Changes to a nanobody designed against a Bradyrhizobium amidase

The target is an N-acetylmuramoyl-L-alanine amidase from an unclassified Bradyrhizobium.

Target sequence, possibly a single domain: MLDVGHTPEQPGATSARGVPEFEFNLKLARRVSLELARSGYLVSVLVVHGIGQEQLLNRVAQAKRYSPTLFISIHHDSVQPLFIHEWSFAGRANHYSDEFSGFSIFLSELTPKFAESLAAAQILADELIRQGLRPSLHHAMKIPGEGRKLIDRQRGIYLNDRLAVLKEAFYPALLLEAGVIVNRADEINLQTETMQAQIAQAITQTVSRRFCGTNGSKAPPGLLDGHDSERK

Starting nanobody, numbered sequentially along the chain: QVQLVQSGGGLVQAGGSLRLSCAASVRISSINFLGWYRQAPGKQRELVADIFGPSNTNYADSGKGRFTISRDNAKNTVYLQMNRLKPEDTAVYYCHAFLVLGIATHAWGQGTQVTVSS

Predicted structure:
């Protein structure tokens, strides 16, 4: 299952050019789901509406009912206010930070599926790096709002046990921050077909290596798990 | 669910033009992505062009400057105008939609053959 982070009504961070995070998450989820389907995997793309805690509870409830073999929440990253600068774009004051770029992966230790989630996250990070992406380490900084436990520095893998979509999962689950949309260069690259294809290939290879690495499971219940007839 | 019905295509000489049409069973103004993909024999299905929201267009390099994607909300139809066609453009062309109806879903047209002869 691919989870499109945030909602249309509460769209997350705002990019350097004023684009809402939800738009980046939706665009990437579309591209990843096409790649997975092209490779023969069944994929469900979750989009939730609403605001606040109610949308989060609804998201968790839908993911639990679906019971995927792998859950990936797709997000795009920002930075703390300390690093934010103002600039003018298209005649408006917007906010940016060029100091940090790259991906981050979050896990929870509170799930019974932590070991499988970590294995998937390590493969995903290796595949992203092979595609030319780099991890961001800014979430490990000892400042207000950061200080996440970095459990794999070379891969940019963190713990965050406050993420309900991860800690409440009965299935392997990770959250991908695909890049830093307040970074003016990252924002442009993250909107390209090339970058989206690179991330989609990395996710697809992660699914493939999990199932092929188990020696001969060619028709996995996989990331696409559920019913072939549930696409409507 | 969303049905996409394609029309147009066929045989054309190199340097010629075709317009592909795709009619949707739902209002295309509510669809997040509308686009065209193509698949040549023995190749993978590839993006040709898409529209995100009302007017955000994107083109693959293979058709950039020759192909134009457009939409007509009143006719509930998306178009691909293909100019200066080359033999390399020979493929089955598929209309594509990506929309949110609770779970986000992909819908595909039936495909239409485009053949460009020299």
């Amino acid at each position: 299952m691919l989870d499109v982070g945030h909602t249309p009504e509460q769209p997350g961070a705002t990019s350097a050019r004023g684009v809402p995070e939800f738009e980046f998450n939706l665009k990437l989820a579309r591209r990843v789901s096409l790649e997975l389907a092209r490779s023969g995997y069944l994929v469900s793309v979750l989009v939730v509406h609403g605001i606040g805690q109610e949308q989060l509870l609804n998201r968790v409830a839908q993911a639990k009912r679906y019971s995927p073999t792998l859950f990936i929440s797709i997000h795009h990253d920002s930075v703390q206010p300390l690093f934010i600068h103002e600039w003018s774009f298209a005649g408006r004051a917007n906010h940016y930070s060029d100091e940090f770029s790259g991906f981050s992966i979050f896990l929870s230790e509170l799930t019974p599926k932590f070991a499988e989630s970590l294995a998937a996250a390590q493969i995903l990070a290796d595949e992203l790096i092979r595609q030319g992406l780099r991890p961001s380490l800014h979430h490990a900084m000892k400042i207000p709002g950061e200080g996440r436990k970095l459990i794999d520095r070379q891969r940019g893998i963190y713990l965050n046990d406050r993420l309900a979509v991860l800690k409440e999962a009965f299935y392997p689950a990770l959250l991908l921050e695909a890049g830093v949309i307040v970074n003016r260069a990252d924002e442009i690259n993250l909107q390209t077909e090339t970058m989206q294809a690179q991330i989609a290939q990395a996710i697809t290879q992660t699914v493939s290596r999990r199932f092929c690495g188990t020696n001969g499971s060619k028709a996995p219940p996989g990331l696409l798990d559920g019913h072939d007839s549930e696409r409507k | 669910q969303v049905q996409l019905v394609q029309s147009g295509g066929g045989l054309v000489q190199a340097g010629g033009s075709l317009r592909l049409s795709c009619a949707a069973s739902v209002r295309i103004s509510s669809i997040n992505f509308l686009g065209w993909y193509r698949q040549a024999p023995g190749k993978q299905r590839e993006l040709v062009a898409d529209i995100f929201g009302p007017s955000n267009t994107n083109y693959a390099d293979s058709g950039k400057g020759r192909f134009t994607i457009s939409r007509d909300n009143a006719k509930n139809t998306v178009y691909l105008q293909m100019n200066r066609l080359k033999p390399e453009d020979t493929a089955v062309y598929y209309c594509h939609a990506f929309l949110v109806l609770g779970i986000a879903t992909h819908a595909w047209g039936q495909g239409t053959q485009v053949t460009v002869s020299s």

All structures and effects on binding are computed from predicted models of the interface, and none is measured.

The first mutant carries F33E in CDR1 and is predicted to weaken binding. The nanobody's Phe33 lies against target Lys27 and Arg30. Glutamate keeps both contacts and forms a salt bridge with Arg30, while nanobody Asp50, Asn56 and His96 gain contacts with target Lys27, Glu23 and Arg30, respectively. These apparent gains do not explain the outcome, and the starting design remains the running best.

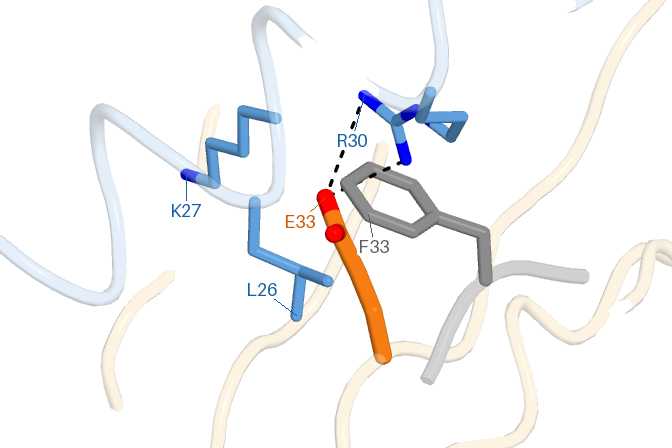
F33E beside target Leu26, Lys27 and Arg30, with the old side chain in gray, the new one in orange and target residues in blue. These views use one predicted model apiece and draw its polar contacts as dashes; a bond that most other predictions lack is treated as absent in the text.

With F33R and the CDR2 change F52Y together, the modelled interface deteriorates sharply. The two original phenylalanines cover target Glu23, Lys27 and Arg30, whereas the mutant cannot be placed reliably. An arginine facing two positive target residues may be repelled, but the effects of the two changes cannot be separated here.

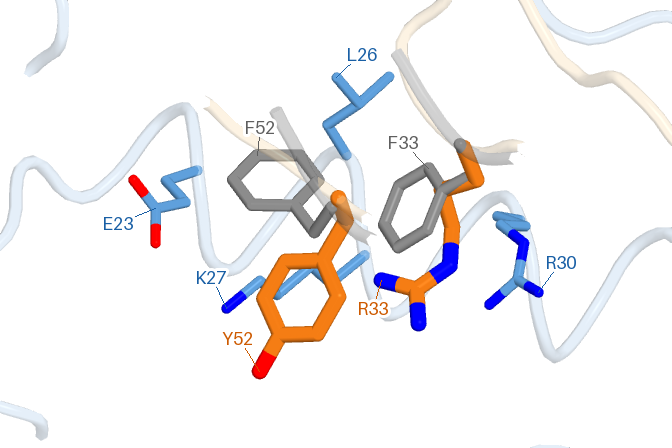
F33R and F52Y laid onto the earlier design's pose, with target Glu23, Leu26, Lys27 and Arg30.

H106N, in CDR3, is predicted to be harmless but brings no gain. The nanobody's His106 hydrogen-bonds to target Ser33 and touches Arg30 and Leu34. Asparagine preserves the Ser33 bond and the Leu34 contact, and nanobody His96 also reaches Leu34. This suggests that a smaller neutral polar side chain can do much the same job. The running best keeps histidine.

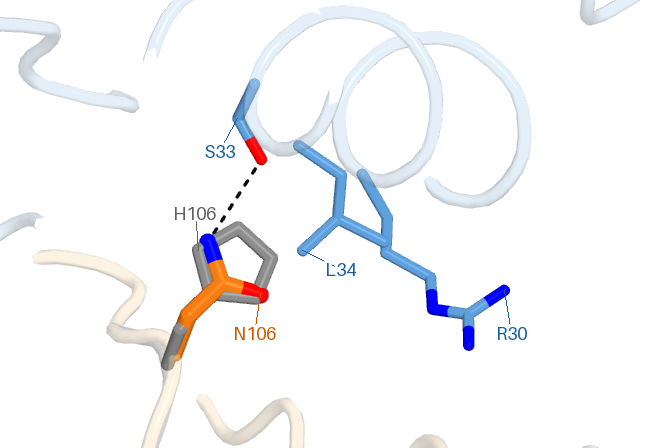
H106N with target Arg30, Ser33 and Leu34.

The CDR3 change F98I is predicted to weaken binding greatly. The ring of nanobody Phe98 rests on Leu26 and Arg30, one turn apart on a target helix, and with isoleucine no dependable binding arrangement emerges. A shorter, branched side chain probably cannot cover the same surface.

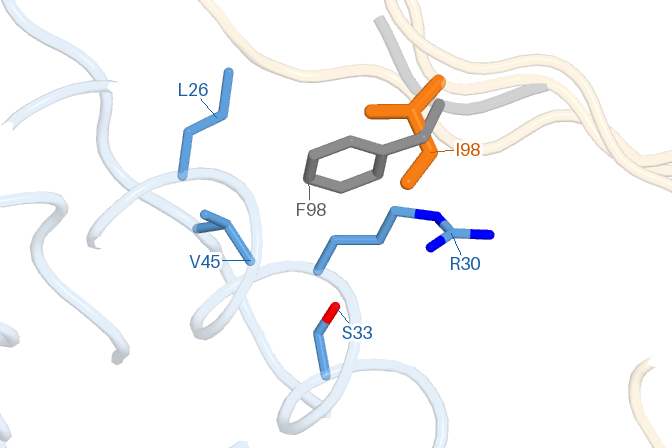
F98I superimposed on the earlier design's pose, near target Leu26, Arg30, Ser33 and Val45.

At the same position, F98E is predicted to be very harmful. Glutamate could in principle pair with target Arg30, but the complex becomes too uncertain to assign contacts. A likely cost is the exchange of a broad nonpolar ring for a charge next to target Leu26.

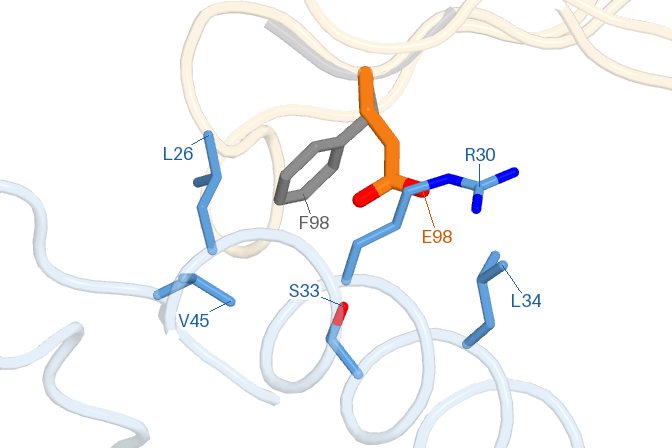
F98E laid onto the earlier design's pose, with target Leu26, Arg30, Ser33, Leu34 and Val45.

The modelled interface deteriorates severely with H106D. Histidine's contacts with target Arg30, Ser33 and Leu34 give way to an unresolved placement. Because the similarly sized asparagine is tolerated, the probable cause is aspartate's negative charge or its inability to donate a side-chain hydrogen bond.

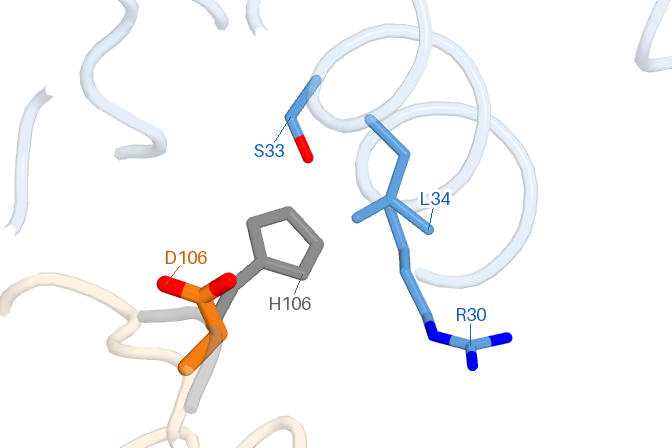
H106D beside target Arg30, Ser33 and Leu34.

F98L is predicted to weaken binding substantially. Leucine retains the hydrophobic character of the ring that meets target Leu26 and Arg30, yet the mutant has no well-defined position on the target. Together with the isoleucine mutant, this implies that the size or flat shape of phenylalanine matters as well.

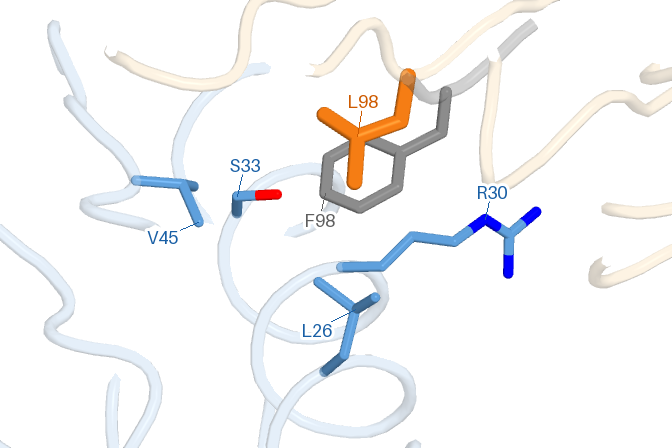
F98L with target Leu26, Arg30, Ser33 and Val45.

Combining N32D in CDR1 with F52Y is predicted to strengthen binding. Nanobody Asn32 touches target Leu26, whereas Asp32 has no persistent partner. Tyr52 keeps the phenylalanine's contacts with target Glu23 and Lys27 and adds Leu26. Elsewhere in the nanobody, Phe33 reaches target Leu26, Phe98 reaches target Val45, and Asn56 hydrogen-bonds to target Glu23. The gain may reflect this broader fit, although neither change can be credited alone. Both are carried into the new running best.

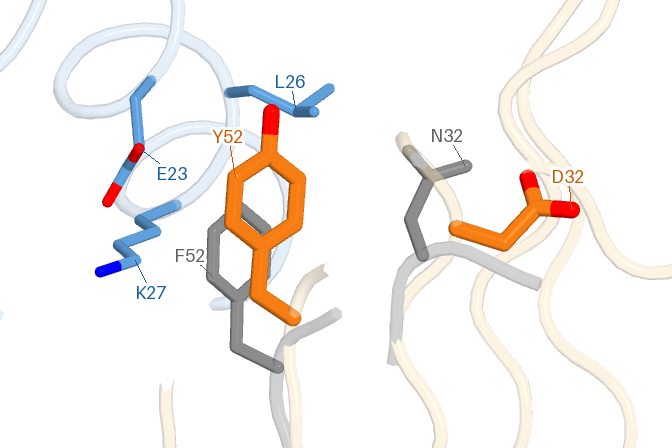
N32D and F52Y with target Glu23, Leu26 and Lys27.

The CDR2 pair D50M and Y52R is predicted to be highly harmful. In the running best, Asp50 forms a salt bridge with target Arg30 and Tyr52 lies along the same helix, while the mutant yields no trustworthy complex. Methionine cannot make that bridge, and arginine brings positive charge near target Lys27, so either change or both could be responsible.

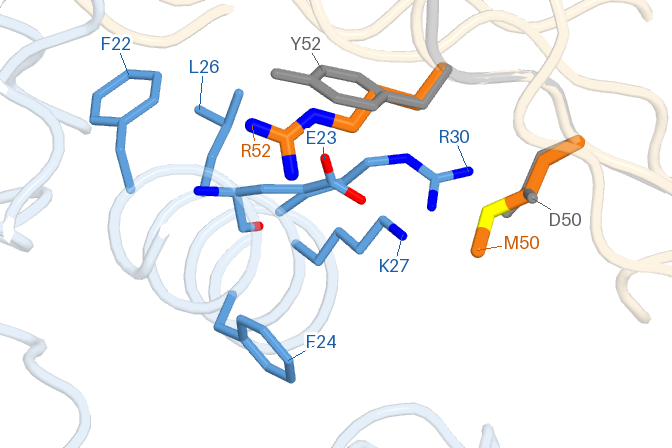
D50M and Y52R overlaid on the earlier design's pose, with target Phe22, Glu23, Phe24, Leu26, Lys27 and Arg30.

With F33Y, the modelled interface deteriorates. Tyrosine still meets target Lys27 and Arg30 but leaves Leu26, and the nanobody shifts. Its Asp50 switches salt-bridge partner from target Arg30 to Lys27, its Tyr52 loses Lys27, and its Asn56 loses the bond to target Glu23. New hydrogen bonds, from nanobody Tyr52 to Glu23 and nanobody His96 to Arg30, apparently do not compensate. The added hydroxyl may be hard to accommodate in the previous arrangement.

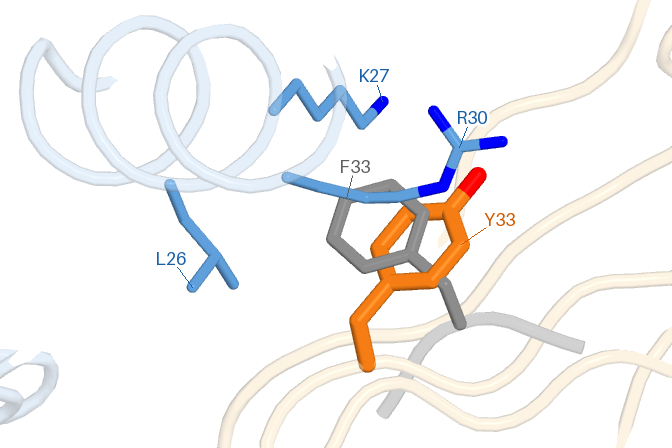
F33Y beside target Leu26, Lys27 and Arg30.

F98L, now made alongside Asp32 and Tyr52, is again predicted to weaken binding greatly. Here the phenylalanine spans target Leu26, Arg30 and Val45, and leucine once more leaves the placement uncertain. The apparent need for the ring holds in both backgrounds.

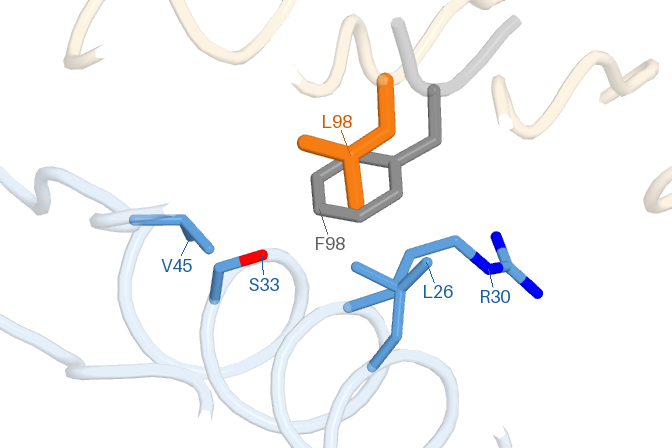
F98L in the Asp32 and Tyr52 background, with target Leu26, Arg30, Ser33 and Val45.

F33P is predicted to be helpful. Of the phenylalanine's contacts with target Leu26, Lys27 and Arg30, proline keeps only Leu26. Nanobody Asp50 gains a salt bridge to Lys27, and nanobody His96 settles against Arg30. Both gains also occur with F33E, so they cannot be the whole explanation. Proline may restrain CDR1 or make room without adding a polar side chain. The change joins the running best.

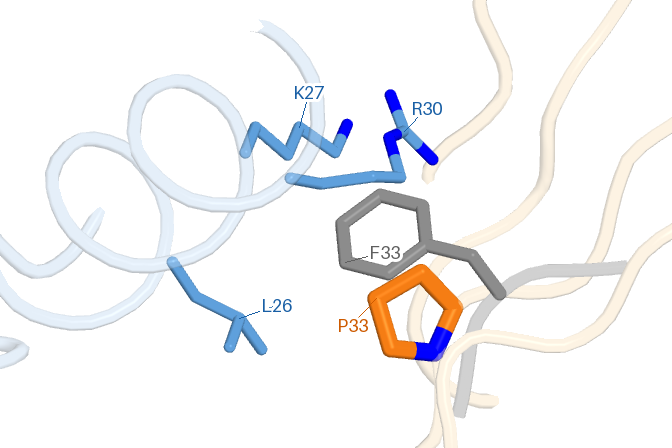
F33P with target Leu26, Lys27 and Arg30.

When V100E and I103W are introduced in CDR3, the modelled interface deteriorates drastically. Beforehand, nanobody Val100 touches target Leu26 and Val47 and makes a backbone hydrogen bond to His49, while nanobody Ile103 sits against target Ser44, Leu46 and Tyr66. The mutant's contacts cannot be assigned. A charge on a nonpolar patch and an oversized ring are both plausible causes.

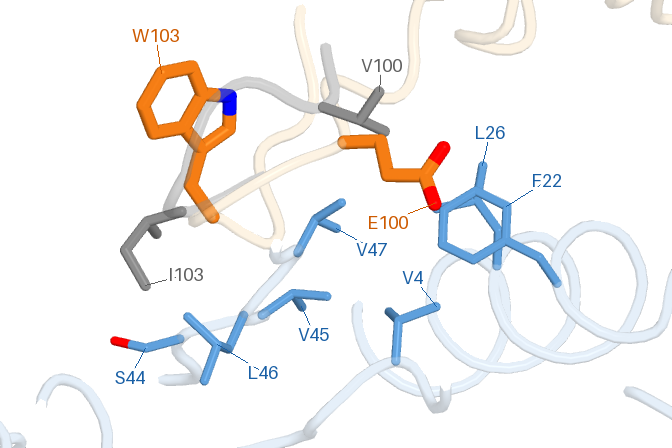
V100E and I103W laid onto the earlier design's pose, near target residues including Leu26, Ser44, Val45, Leu46 and Val47.

N56R, in CDR2, is predicted to strengthen binding. The asparagine's hydrogen bond to target Glu23 becomes a salt bridge, and the longer arginine also lies against target Val19. Nanobody framework residue Gln44 gains contact with target Arg38, while nanobody Tyr52 loses target Leu26. Arginine probably suits this spot by offering both a complementary charge and a nonpolar stem. This mutant becomes the running best.

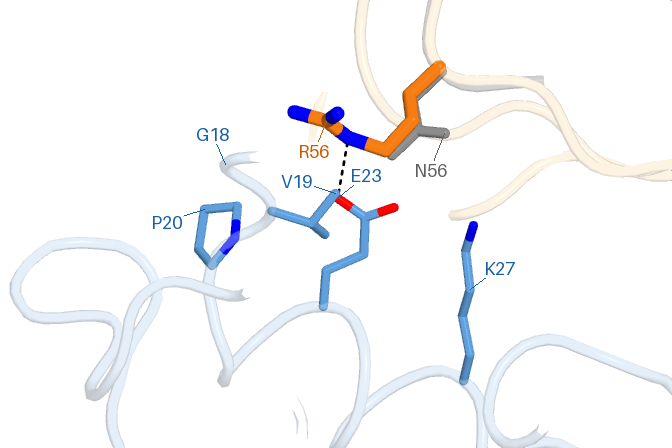
N56R with target Gly18, Val19, Pro20, Glu23 and Lys27.

Together, F98Y and V100I are predicted to be very harmful. In the running best, Phe98 fits among target Leu26, Ala29, Arg30 and Val45, and the nanobody's Val100 meets target Leu26 and Val47. Although the changes add only a hydroxyl and a methyl group, no reliable complex results. This region may have little spare room, but neither change is tested alone.

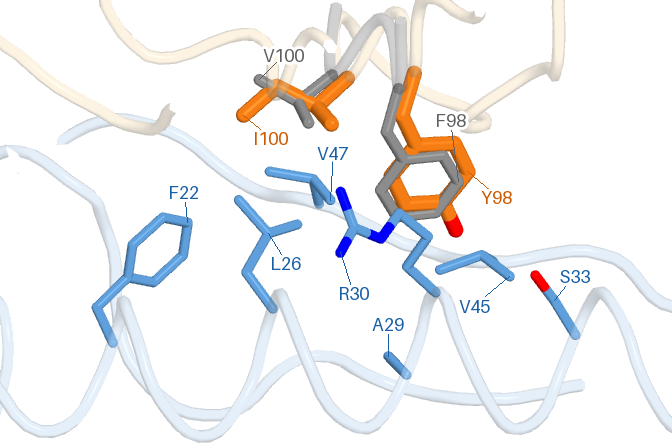
F98Y and V100I overlaid on the earlier design's pose, near target residues including Leu26, Ala29, Arg30, Val45 and Val47.

The best design overall carries N32D, F33P, F52Y and N56R. Its interface is modelled with confidence, and it is predicted to bind far better than the starting nanobody.

Final sequence: QVQLVQSGGGLVQAGGSLRLSCAASVRISSIDPLGWYRQAPGKQRELVADIYGPSRTNYADSGKGRFTISRDNAKNTVYLQMNRLKPEDTAVYYCHAFLVLGIATHAWGQGTQVTVSS

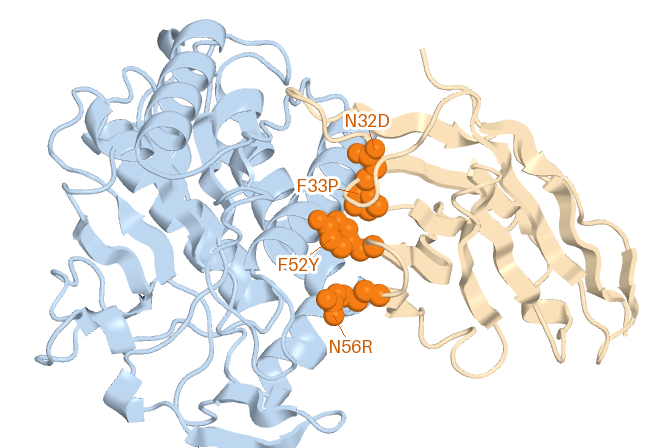
The whole final complex, with the target in pale blue, the nanobody in pale orange and the side chains changed by N32D, F33P, F52Y and N56R as orange spheres.

The predictions favor a binder that covers the nonpolar surface of the target helix from Glu23 to Leu34 and the neighboring stretch from Val45 to Val47. The nanobody's Phe98 is central, with no replacement tolerated among those tried. Its Val100 and Ile103 supply aliphatic contacts, its Ala104 makes a backbone hydrogen bond with target Val45, and its framework residues Tyr37 and Trp108 cover target Leu34.

Around this core, the predictions favor complementary charges: Asp50 on the binder for target Lys27 and Arg30, and Arg56 on the binder for target Glu23. They also favor compact proline at binder position 33, tyrosine at 52 in combination with Asp32, and histidine or asparagine at 106 facing target Ser33. They argue against glutamate or tyrosine at 33, aspartate at 106, and aliphatic or acidic side chains at 98. The pairs D50M with Y52R, V100E with I103W, F98Y with V100I, and F33R with F52Y are also disfavored, although the share of each change remains unresolved.